# Mutating an antibody Fv against an archaeal rhodanese-like protein

The starting design was an antibody Fv, with heavy (HC) and light (LC) variable domains, set against a rhodanese-like domain-containing protein from Archaea. Every structure and binding effect described here was computed, not measured.

Target sequence: MTSFPIITAEELRGRLYSRQNILILDTNEKEYYDNGHIPGAKHLPYQGMVMELRKMNIPKNMEVITYCKNSMCTACHIAAEKLKILGYTNIKILVEGTDGWAKAGFRLEK

Starting design: VH: EVQLQQSGAELVKPGASVKLSCTASGFDITDNYIHWVKQRPEKGLEWIGRINAKFGSTKYDPKFQDKATITADTSSNTAYLQLSSLTSEDTAVYYCAGSGDTPIYYWGQGTTLTVSS VL: DIQMTQSPASLSASVGETVTITCRASGNIDFALAWYQQKQGKSPQLLVYNAKKLADGVPSRFSGSGSGTQYSLKINSLQPEDFGSYYCQHEEDGKLTFGGGTKLEIK

The two are predicted to dock like this:
Amino acid sequence: MTSFPIITAEELRGRLYSRQNILILDTNEKEYYDNGHIPGAKHLPYQGMVMELRKMNIPKNMEVITYCKNSMCTACHIAAEKLKILGYTNIKILVEGTDGWAKAGFRLEK
Amino acid sequence: EVQLQQSGAELVKPGASVKLSCTASGFDITDNYIHWVKQRPEKGLEWIGRINAKFGSTKYDPKFQDKATITADTSSNTAYLQLSSLTSEDTAVYYCAGSGDTPIYYWGQGTTLTVSS
Amino acid sequence: DIQMTQSPASLSASVGETVTITCRASGNIDFALAWYQQKQGKSPQLLVYNAKKLADGVPSRFSGSGSGTQYSLKINSLQPEDFGSYYCQHEEDGKLTFGGGTKLEIK
């Protein structure tokens, strides 16, 4: 398993405020995504993500951030590994997930 | 320190129902999934189902769909497994277990259920 | 549904030997695999998650490997405390599947 760079909730919030061109992937089960996700995040569990990524035509050098629920979850790490195998070169993980985002006081989108 | 503390051993008659409990300390049961796992003597581990206590949603192995009911009480930080229409095939140790997703990080000590005439 | 075939069902080995336990999935499971140790009379304990990552406090003589449909747990230089049962486990769409288990006995 590859060690990926970590991004904090504050750093990611800063990218959103700056309107940087990033892809945010929520790898949670749909029930969690529908209850609240990071603004602009797309729901993309690692199962079946290859097909969905092809439809999106994302440049391989685009910044991609994966996250799941909290540090006890592993899905965002698996998604990052699959992204690397597909040739993406700028992958980061928000290891604190949705729970860490909310604890930082940041608003979730529905 | 995280702990899942299970209720004590049960001896019940065929046809009865039983409700086993699993109380978490060191974490909130709404932060993780709580699973129930069956292990018959000298047998492997069988997944029964899980609850997401945050949403009250459950999933079951089809084999247990008509046997087991999993509930939670978030105010007492406790999950429950109810088993109905008990037979000798239900004699086993039952574990509760906590996960974020795939890996189970926390296991209860197990509750022995004996179904005997 | 994904089915997990674990082999061997039982294994005898001496202290100091190296052993390998295999888990085969009926379809690609994308590293979503954990390994557990269960000593007799005790609850299972997590050894490995994400196929290759050691859980906290697990000795480095344990290692996980594999990808796709085939995964292995390797135990180098067996110690007396390593004897017991081992299970692989996969999760998909919230459902857990355990392998049939491997009983590791002292020769």
């Amino acid at each position: 398993m590859t060690s990926f760079p970590i991004i904090t909730a504050e750093e990611l919030r800063g990218r959103l405020y700056s309107r940087q061109n990033i892809l945010i992937l929520d790898t949670n089960e749909k029930e969690y995504y529908d209850n609240g996700h990071i603004p602009g995040a797309k729901h993309l569990p690692y199962q079946g993500m290859v097909m969905e990524l092809r439809k999106m035509n994302i440049p391989k050098n685009m910044e991609v951030i994966t996250y799941c629920k909290n540090s006890m979850c592993t899905a965002c790490h698996i998604a990052a590994e699959k992204l690397k195998i597909l040739g993406y070169t700028n992958i980061k993980i928000l290891v604190e997930g949705t729970d860490g985002w909310a604890k930082a006081g940041f608003r979730l989108e529905k | 320190e995280v702990q899942l503390q299970q209720s004590g051993a049960e001896l019940v008659k065929p046809g009865a129902s039983v409700k086993l409990s699993c109380t978490a300390s060191g974490f909130d049961i709404t932060d993780n999934y709580i699973h129930w796992v069956k292990q018959r003597p000298e047998k492997g581990l069988e997944w029964i189902g899980r609850i997401n206590a945050k949403f009250g949603s459950t999933k079951y192995d089809p084999k247990f769909q008509d046997k087991a009911t999993i509930t939670a009480d978030t105010s007492s930080n406790t999950a429950y497994l109810q088993l109905s229409s008990l037979t000798s095939e239900d004699t086993a140790v039952y574990y509760c277990a906590g996960s974020g997703d795939t890996p189970i990080y926390y296991w209860g000590q197990g509750t022995t259920l004996t179904v005997s005439s | 549904d994904i089915q997990m075939t674990q082999s061997p069902a039982s294994l005898s080995a001496s202290v100091g030997e190296t052993v390998t336990i295999t888990c085969r999935a009926s379809g690609n499971i994308d590293f979503a695999l954990a390994w557990y140790q269960q000593k007799q009379g005790k609850s299972p304990q997590l050894l490995v998650y994400n196929a290759k990552k050691l859980a906290d406090g697990v000795p480095s003589r344990f290692s996980g490997s594999g990808s796709g449909t085939q995964y292995s747990l390797k135990i180098n230089s067996l110690q007396p405390e390593d004897f017991g049962s081992y299970y692989c486990q996969h999760e998909e769409d919230g459902k857990l599947t355990f392998g049939g288990g491997t009983k590791l006995e002292i020769k």

Residues are numbered sequentially along each chain, not by an antibody convention. Binder residues carry HC or LC, and the rest belong to the target.

CDR-H1 and CDR-H2 sat against the target's E29 loop and the helix bearing E31, Y32 and N35. HC Y33 and HC R50 converged on E29, HC N52 and HC S57 hydrogen-bonded to Y32 and E31 respectively, and HC F55 lay along the helix. The backbone of HC D31 bonded to K69 and N70.

CDR-H3 covered the stretch from M72 to A75, where a loop runs into another helix. HC D101 hydrogen-bonded to the backbone of T74 and A75, while HC Y105 and HC Y106 rested on M72. Beside them, LC Y49 and LC N50 met T74, and LC D30 paired with K82.

## Trial 1: LC F31L

With LC F31L, the predicted binding verdict was steady. The phenylalanine, in CDR-L1, had only grazed the target's I78 and E81, and leucine still brushed I78. Elsewhere, the backbone hydrogen bond from HC D31 to K69 dropped out. A smaller hydrophobic side chain apparently sufficed at this lightly engaged position, but it offered no advantage and was not kept.

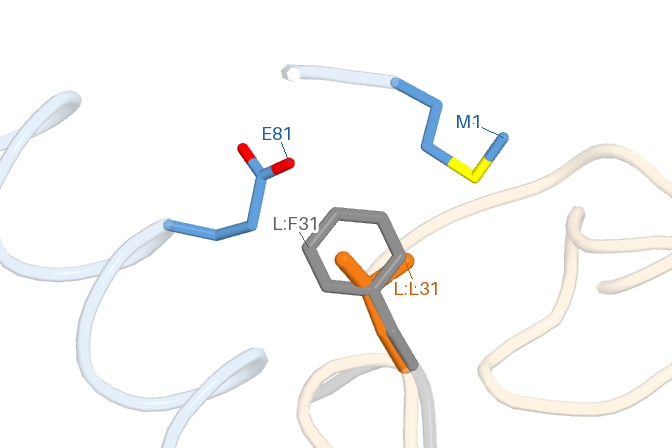
LC F31L with target M1 and E81, showing the old side chain in gray, the new one in orange and target residues in blue. Throughout, dashed lines are the polar contacts of just the one model drawn; only those that persist from model to model count as bonds in the text.

## Trial 2: HC R50K

The model indicated essentially unaltered binding for HC R50K. Lysine formed the same salt bridge to the target's E29 that arginine had made from CDR-H2. This suggested that a positive charge within reach mattered more than the shape of the group carrying it. Arginine stayed.

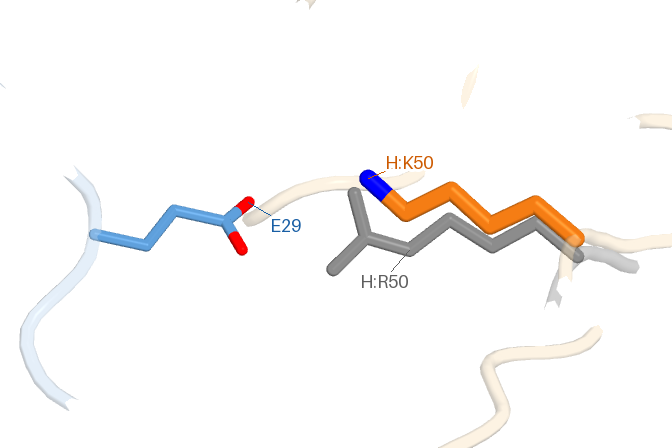
HC R50K with target E29.

## Trial 3: HC F55I

Placed in the best design so far, HC F55I appeared unfavorable to predicted binding. Isoleucine touched the same helical residues as phenylalanine had, E31, Y32 and N35, but the neighborhood rearranged. HC Y33 lost its packing on Y32, HC N52 its hydrogen bond to Y32, and HC D31 its backbone bond to K69. HC K54 gained contact with Y32 and a salt bridge to D99, evidently without making up the difference. A flat ring probably seated CDR-H2 on this helix better than a branched side chain could.

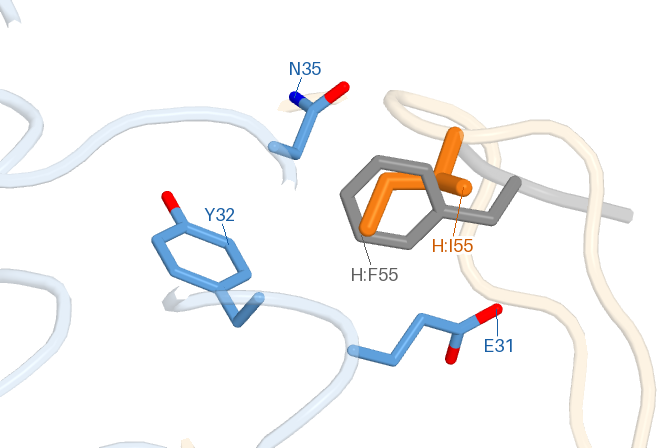
HC F55I with target E31, Y32 and N35.

## Trial 4: LC D30R

With LC D30R engineered in, the Fv was predicted to be a far looser partner. The aspartate in CDR-L1 had packed against Y46 and K82 and formed a salt bridge with the lysine. The variant could not be placed reliably on the target, so its contacts were unknown. The likely trouble was that arginine put a bulky positive group beside K82, turning attraction into repulsion.

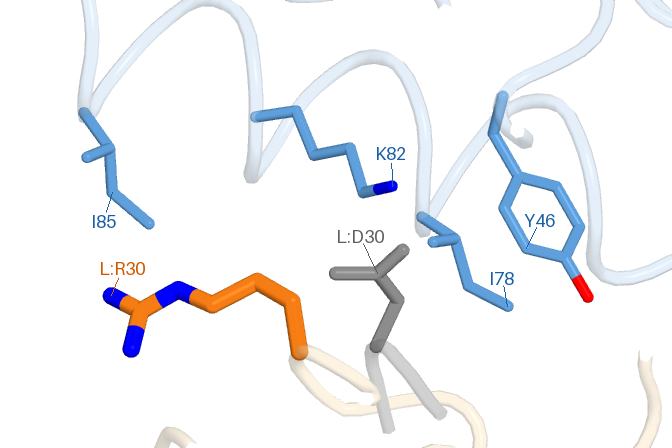
LC D30R with target Y46, I78, K82 and I85.

## Trial 5: HC Y33N

Set against the best design so far, HC Y33N was far inferior in computed binding. The CDR-H1 tyrosine had both hydrogen-bonded to E29 and packed against the target's Y32. Asparagine preserved the hydrogen bond but lost the packing. I would infer that the aromatic ring carried much of this residue's value, since a polar group alone was a poor substitute.

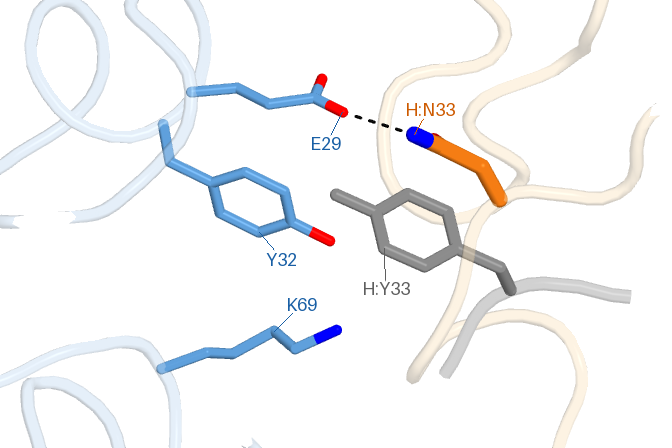
HC Y33N with target E29, Y32 and K69.

## Trial 6: HC F55G

The predicted outcome of HC F55G was a large loss of binding. Glycine removed the ring that had covered E31, Y32 and N35, and no trustworthy bound arrangement emerged. It may also have made CDR-H2 more flexible. Taken with the isoleucine variant, this suggested that aliphatic bulk replaced phenylalanine only in part, and that having no side chain cost much more.

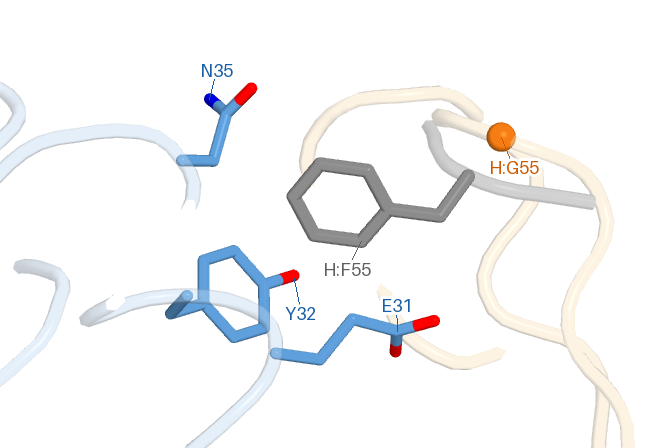
HC F55G, overlaid on the earlier design's pose, with target E31, Y32 and N35.

## Trial 7: LC A32T

For LC A32T, the computed verdict was worsened binding. Alanine in CDR-L1 had been in light contact with Y46 and I78. Threonine packed properly against I78, but nearby LC D30 came away from Y46. The larger, branched side chain may have nudged the loop out of place, so that a local gain in contact came at a neighbor's expense.

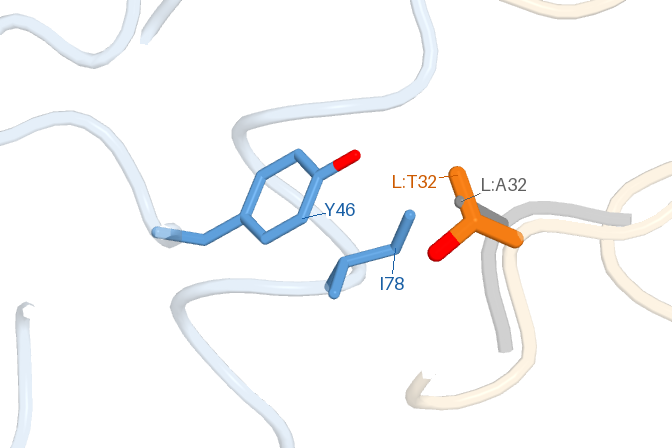
LC A32T with target Y46 and I78.

## Trial 8: LC E91G

The model reported impaired binding for LC E91G. This CDR-L3 glutamate had sat close to the like-charged E29, and glycine removed that apparent repulsion, leaving only a faint contact with Y46. However, HC R50 lost its salt bridge to E29, HC Y33 its packing on Y32, and HC D31 its backbone bond to K69. New contacts appeared from HC N32 to K69, HC Y33 to E29 and HC K54 to D99. The glutamate may have helped organize the surrounding side chains, or glycine may have loosened the loop.

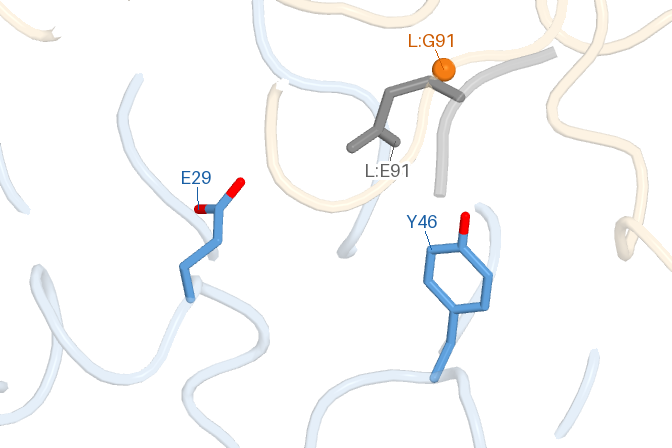
LC E91G with target E29 and Y46.

## Trial 9: LC N50H

In the best design so far, LC N50H seemed unfavorable to modelled binding. Asparagine in CDR-L2 had packed on M1 and T74 and hydrogen-bonded to T74. Histidine kept both interactions with T74 and exchanged M1 for H77 and I78. Meanwhile, HC Y105 gained a hydrogen bond to the backbone of M72, and HC D31 lost its backbone bond to N70. These exchanges did not clearly explain the decline.

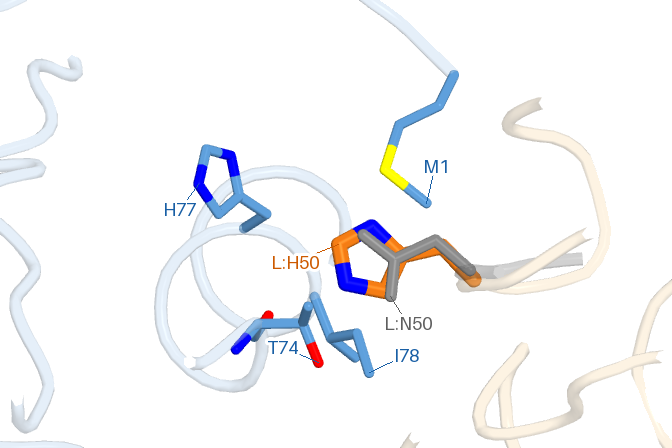
LC N50H with target M1, T74, H77 and I78.

## Trial 10: LC F31I

Carrying LC F31I, the Fv was expected to be an essentially unchanged partner. Isoleucine settled against I78, where phenylalanine had only skimmed I78 and E81. As with leucine, an aliphatic group seemed an adequate replacement for the ring, but the closer packing brought no clear benefit and phenylalanine was retained.

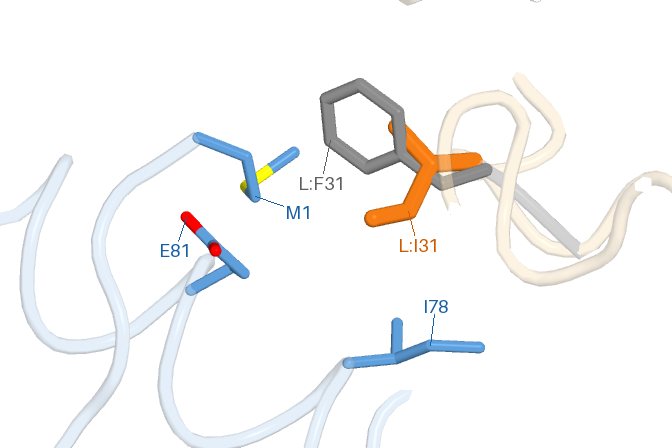
LC F31I with target M1, I78 and E81.

## Trial 11: LC F31T

The LC F31T variant was inferior to the best design so far in predicted binding. Threonine made no persistent contact with the target. LC D30 also lost its packing on Y46 and K82, and HC Y105 its packing on M72. Because isoleucine, also beta-branched, had been tolerated, the smaller size or polarity of threonine was the likelier cause. Even this peripheral position seemed to need some hydrophobic bulk.

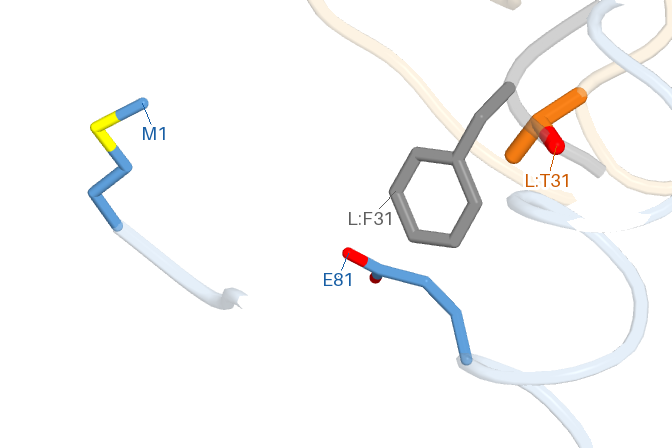
LC F31T with target M1 and E81.

## Trial 12: HC Y105A

HC Y105A resulted in a large predicted loss of binding. The CDR-H3 tyrosine had lain against M72, and with alanine the model found no convincing placement for the Fv. Methionine packs well against aromatic rings, and HC Y106 alone apparently could not compensate. The tyrosine may also have supported the shape of its own loop.

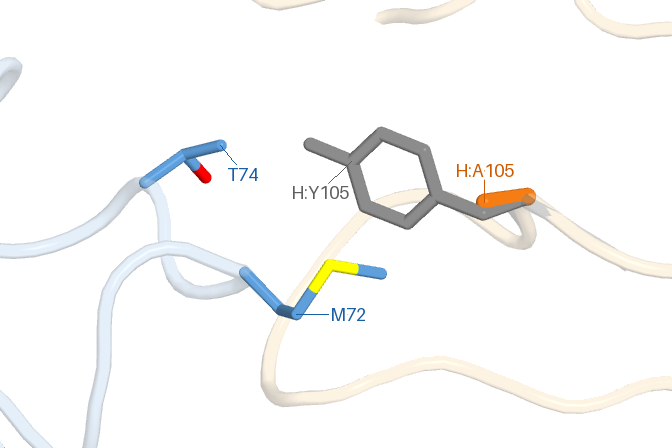
HC Y105A, overlaid on the earlier design's pose, with target M72 and T74.

## Trial 13: HC T102V

The computed verdict on HC T102V was improved binding. Threonine in CDR-H3 had just grazed T74, and valine lightly touched both T74 and Y46. Such faint contacts explained little by themselves. Valine has nearly the same shape with a methyl in place of the hydroxyl, so it may have avoided the cost of partly burying a polar group with no partner on the target. The mutation was carried forward into a new best design so far.

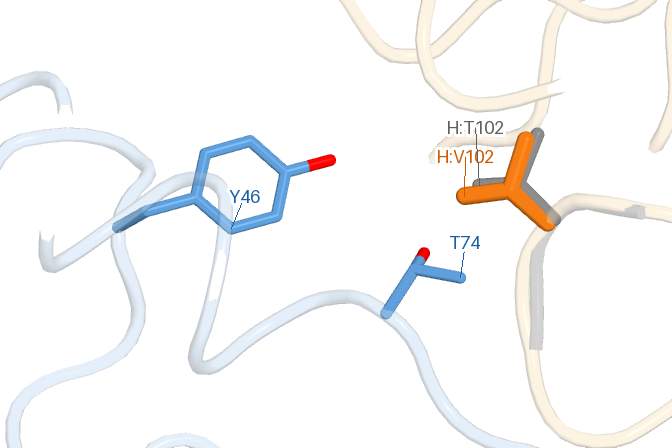
HC T102V with target Y46 and T74.

## Trial 14: HC S57R

Model output for HC S57R, added alongside HC V102, showed impaired binding. The CDR-H2 serine had hydrogen-bonded to E31, and arginine replaced that bond with a salt bridge. The contacts alone did not account for the loss, though desolvating and immobilizing a long charged side chain can cost more than an ion pair returns. Serine stayed.

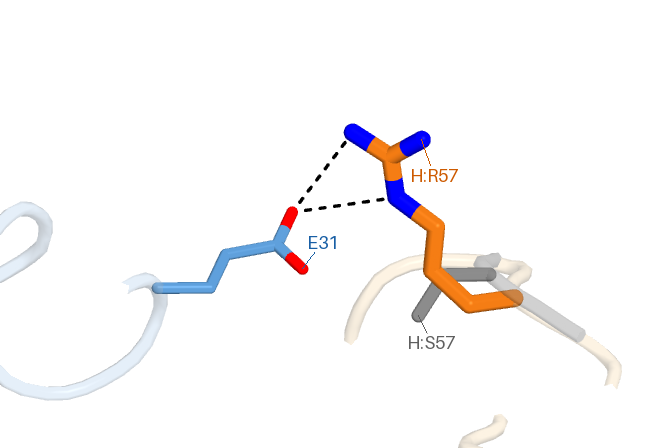
HC S57R with target E31.

## Trial 15: HC P103Q

Added to the best design so far, which carried HC V102, HC P103Q appeared favorable to predicted binding. Proline in CDR-H3 had packed on T74, whereas glutamine hydrogen-bonded to it. HC D101 gave up its packing and side-chain hydrogen bond with T74 and packed on A75 instead, while LC N50 also lost its packing on T74. LC E91 gained hydrogen bonds to Y46, including one involving backbone. Glutamine's amide probably suited the threonine hydroxyl, and removing proline may have let the loop settle differently. The mutation was kept.

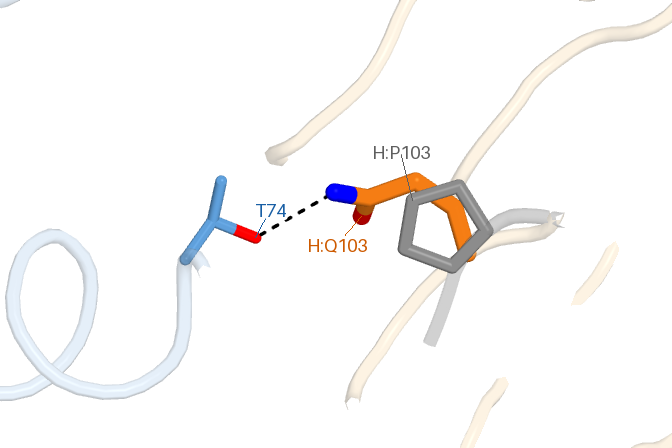
HC P103Q with target T74.

## The resulting design

The best design overall combined HC T102V and HC P103Q. It was predicted to bind far better than the start, with a confidently modelled interface.

Final design: VH: EVQLQQSGAELVKPGASVKLSCTASGFDITDNYIHWVKQRPEKGLEWIGRINAKFGSTKYDPKFQDKATITADTSSNTAYLQLSSLTSEDTAVYYCAGSGDVQIYYWGQGTTLTVSS VL: DIQMTQSPASLSASVGETVTITCRASGNIDFALAWYQQKQGKSPQLLVYNAKKLADGVPSRFSGSGSGTQYSLKINSLQPEDFGSYYCQHEEDGKLTFGGGTKLEIK

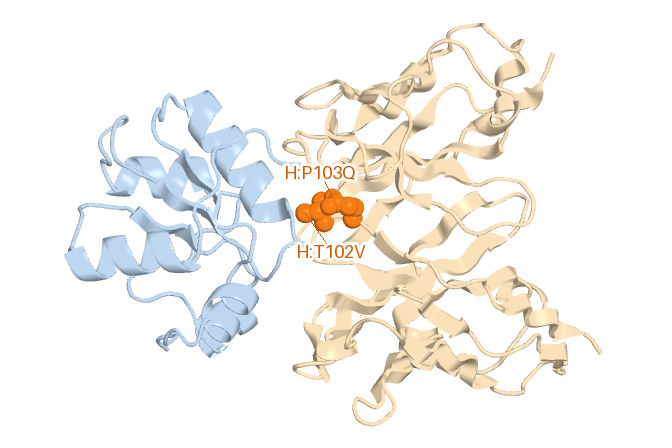
The final complex, with the target in pale blue, the binder in pale orange and the side chains that differ from the start as orange spheres.

## What this target wants from a binder

The predictions favored aromatic side chains at HC 33 against Y32, at HC 55 along the E31–N35 helix, and at HC 105 on M72. They also favored complementary charges, with aspartate at LC 30 facing K82 and either arginine or lysine at HC 50 facing E29.

The gains came in CDR-H3, from nonpolar valine at HC 102, which finally packed on A75, and glutamine at HC 103, bonded to T74. LC 31 accepted phenylalanine, leucine or isoleucine, but not threonine.

The models argued against shrinking the key aromatics, reversing the charge at LC 30, or replacing LC E91 with glycine to relieve its apparent repulsion. They also preferred the compact LC A32, LC N50 and HC S57 to the larger residues tried, even when those offered extra packing or a salt bridge.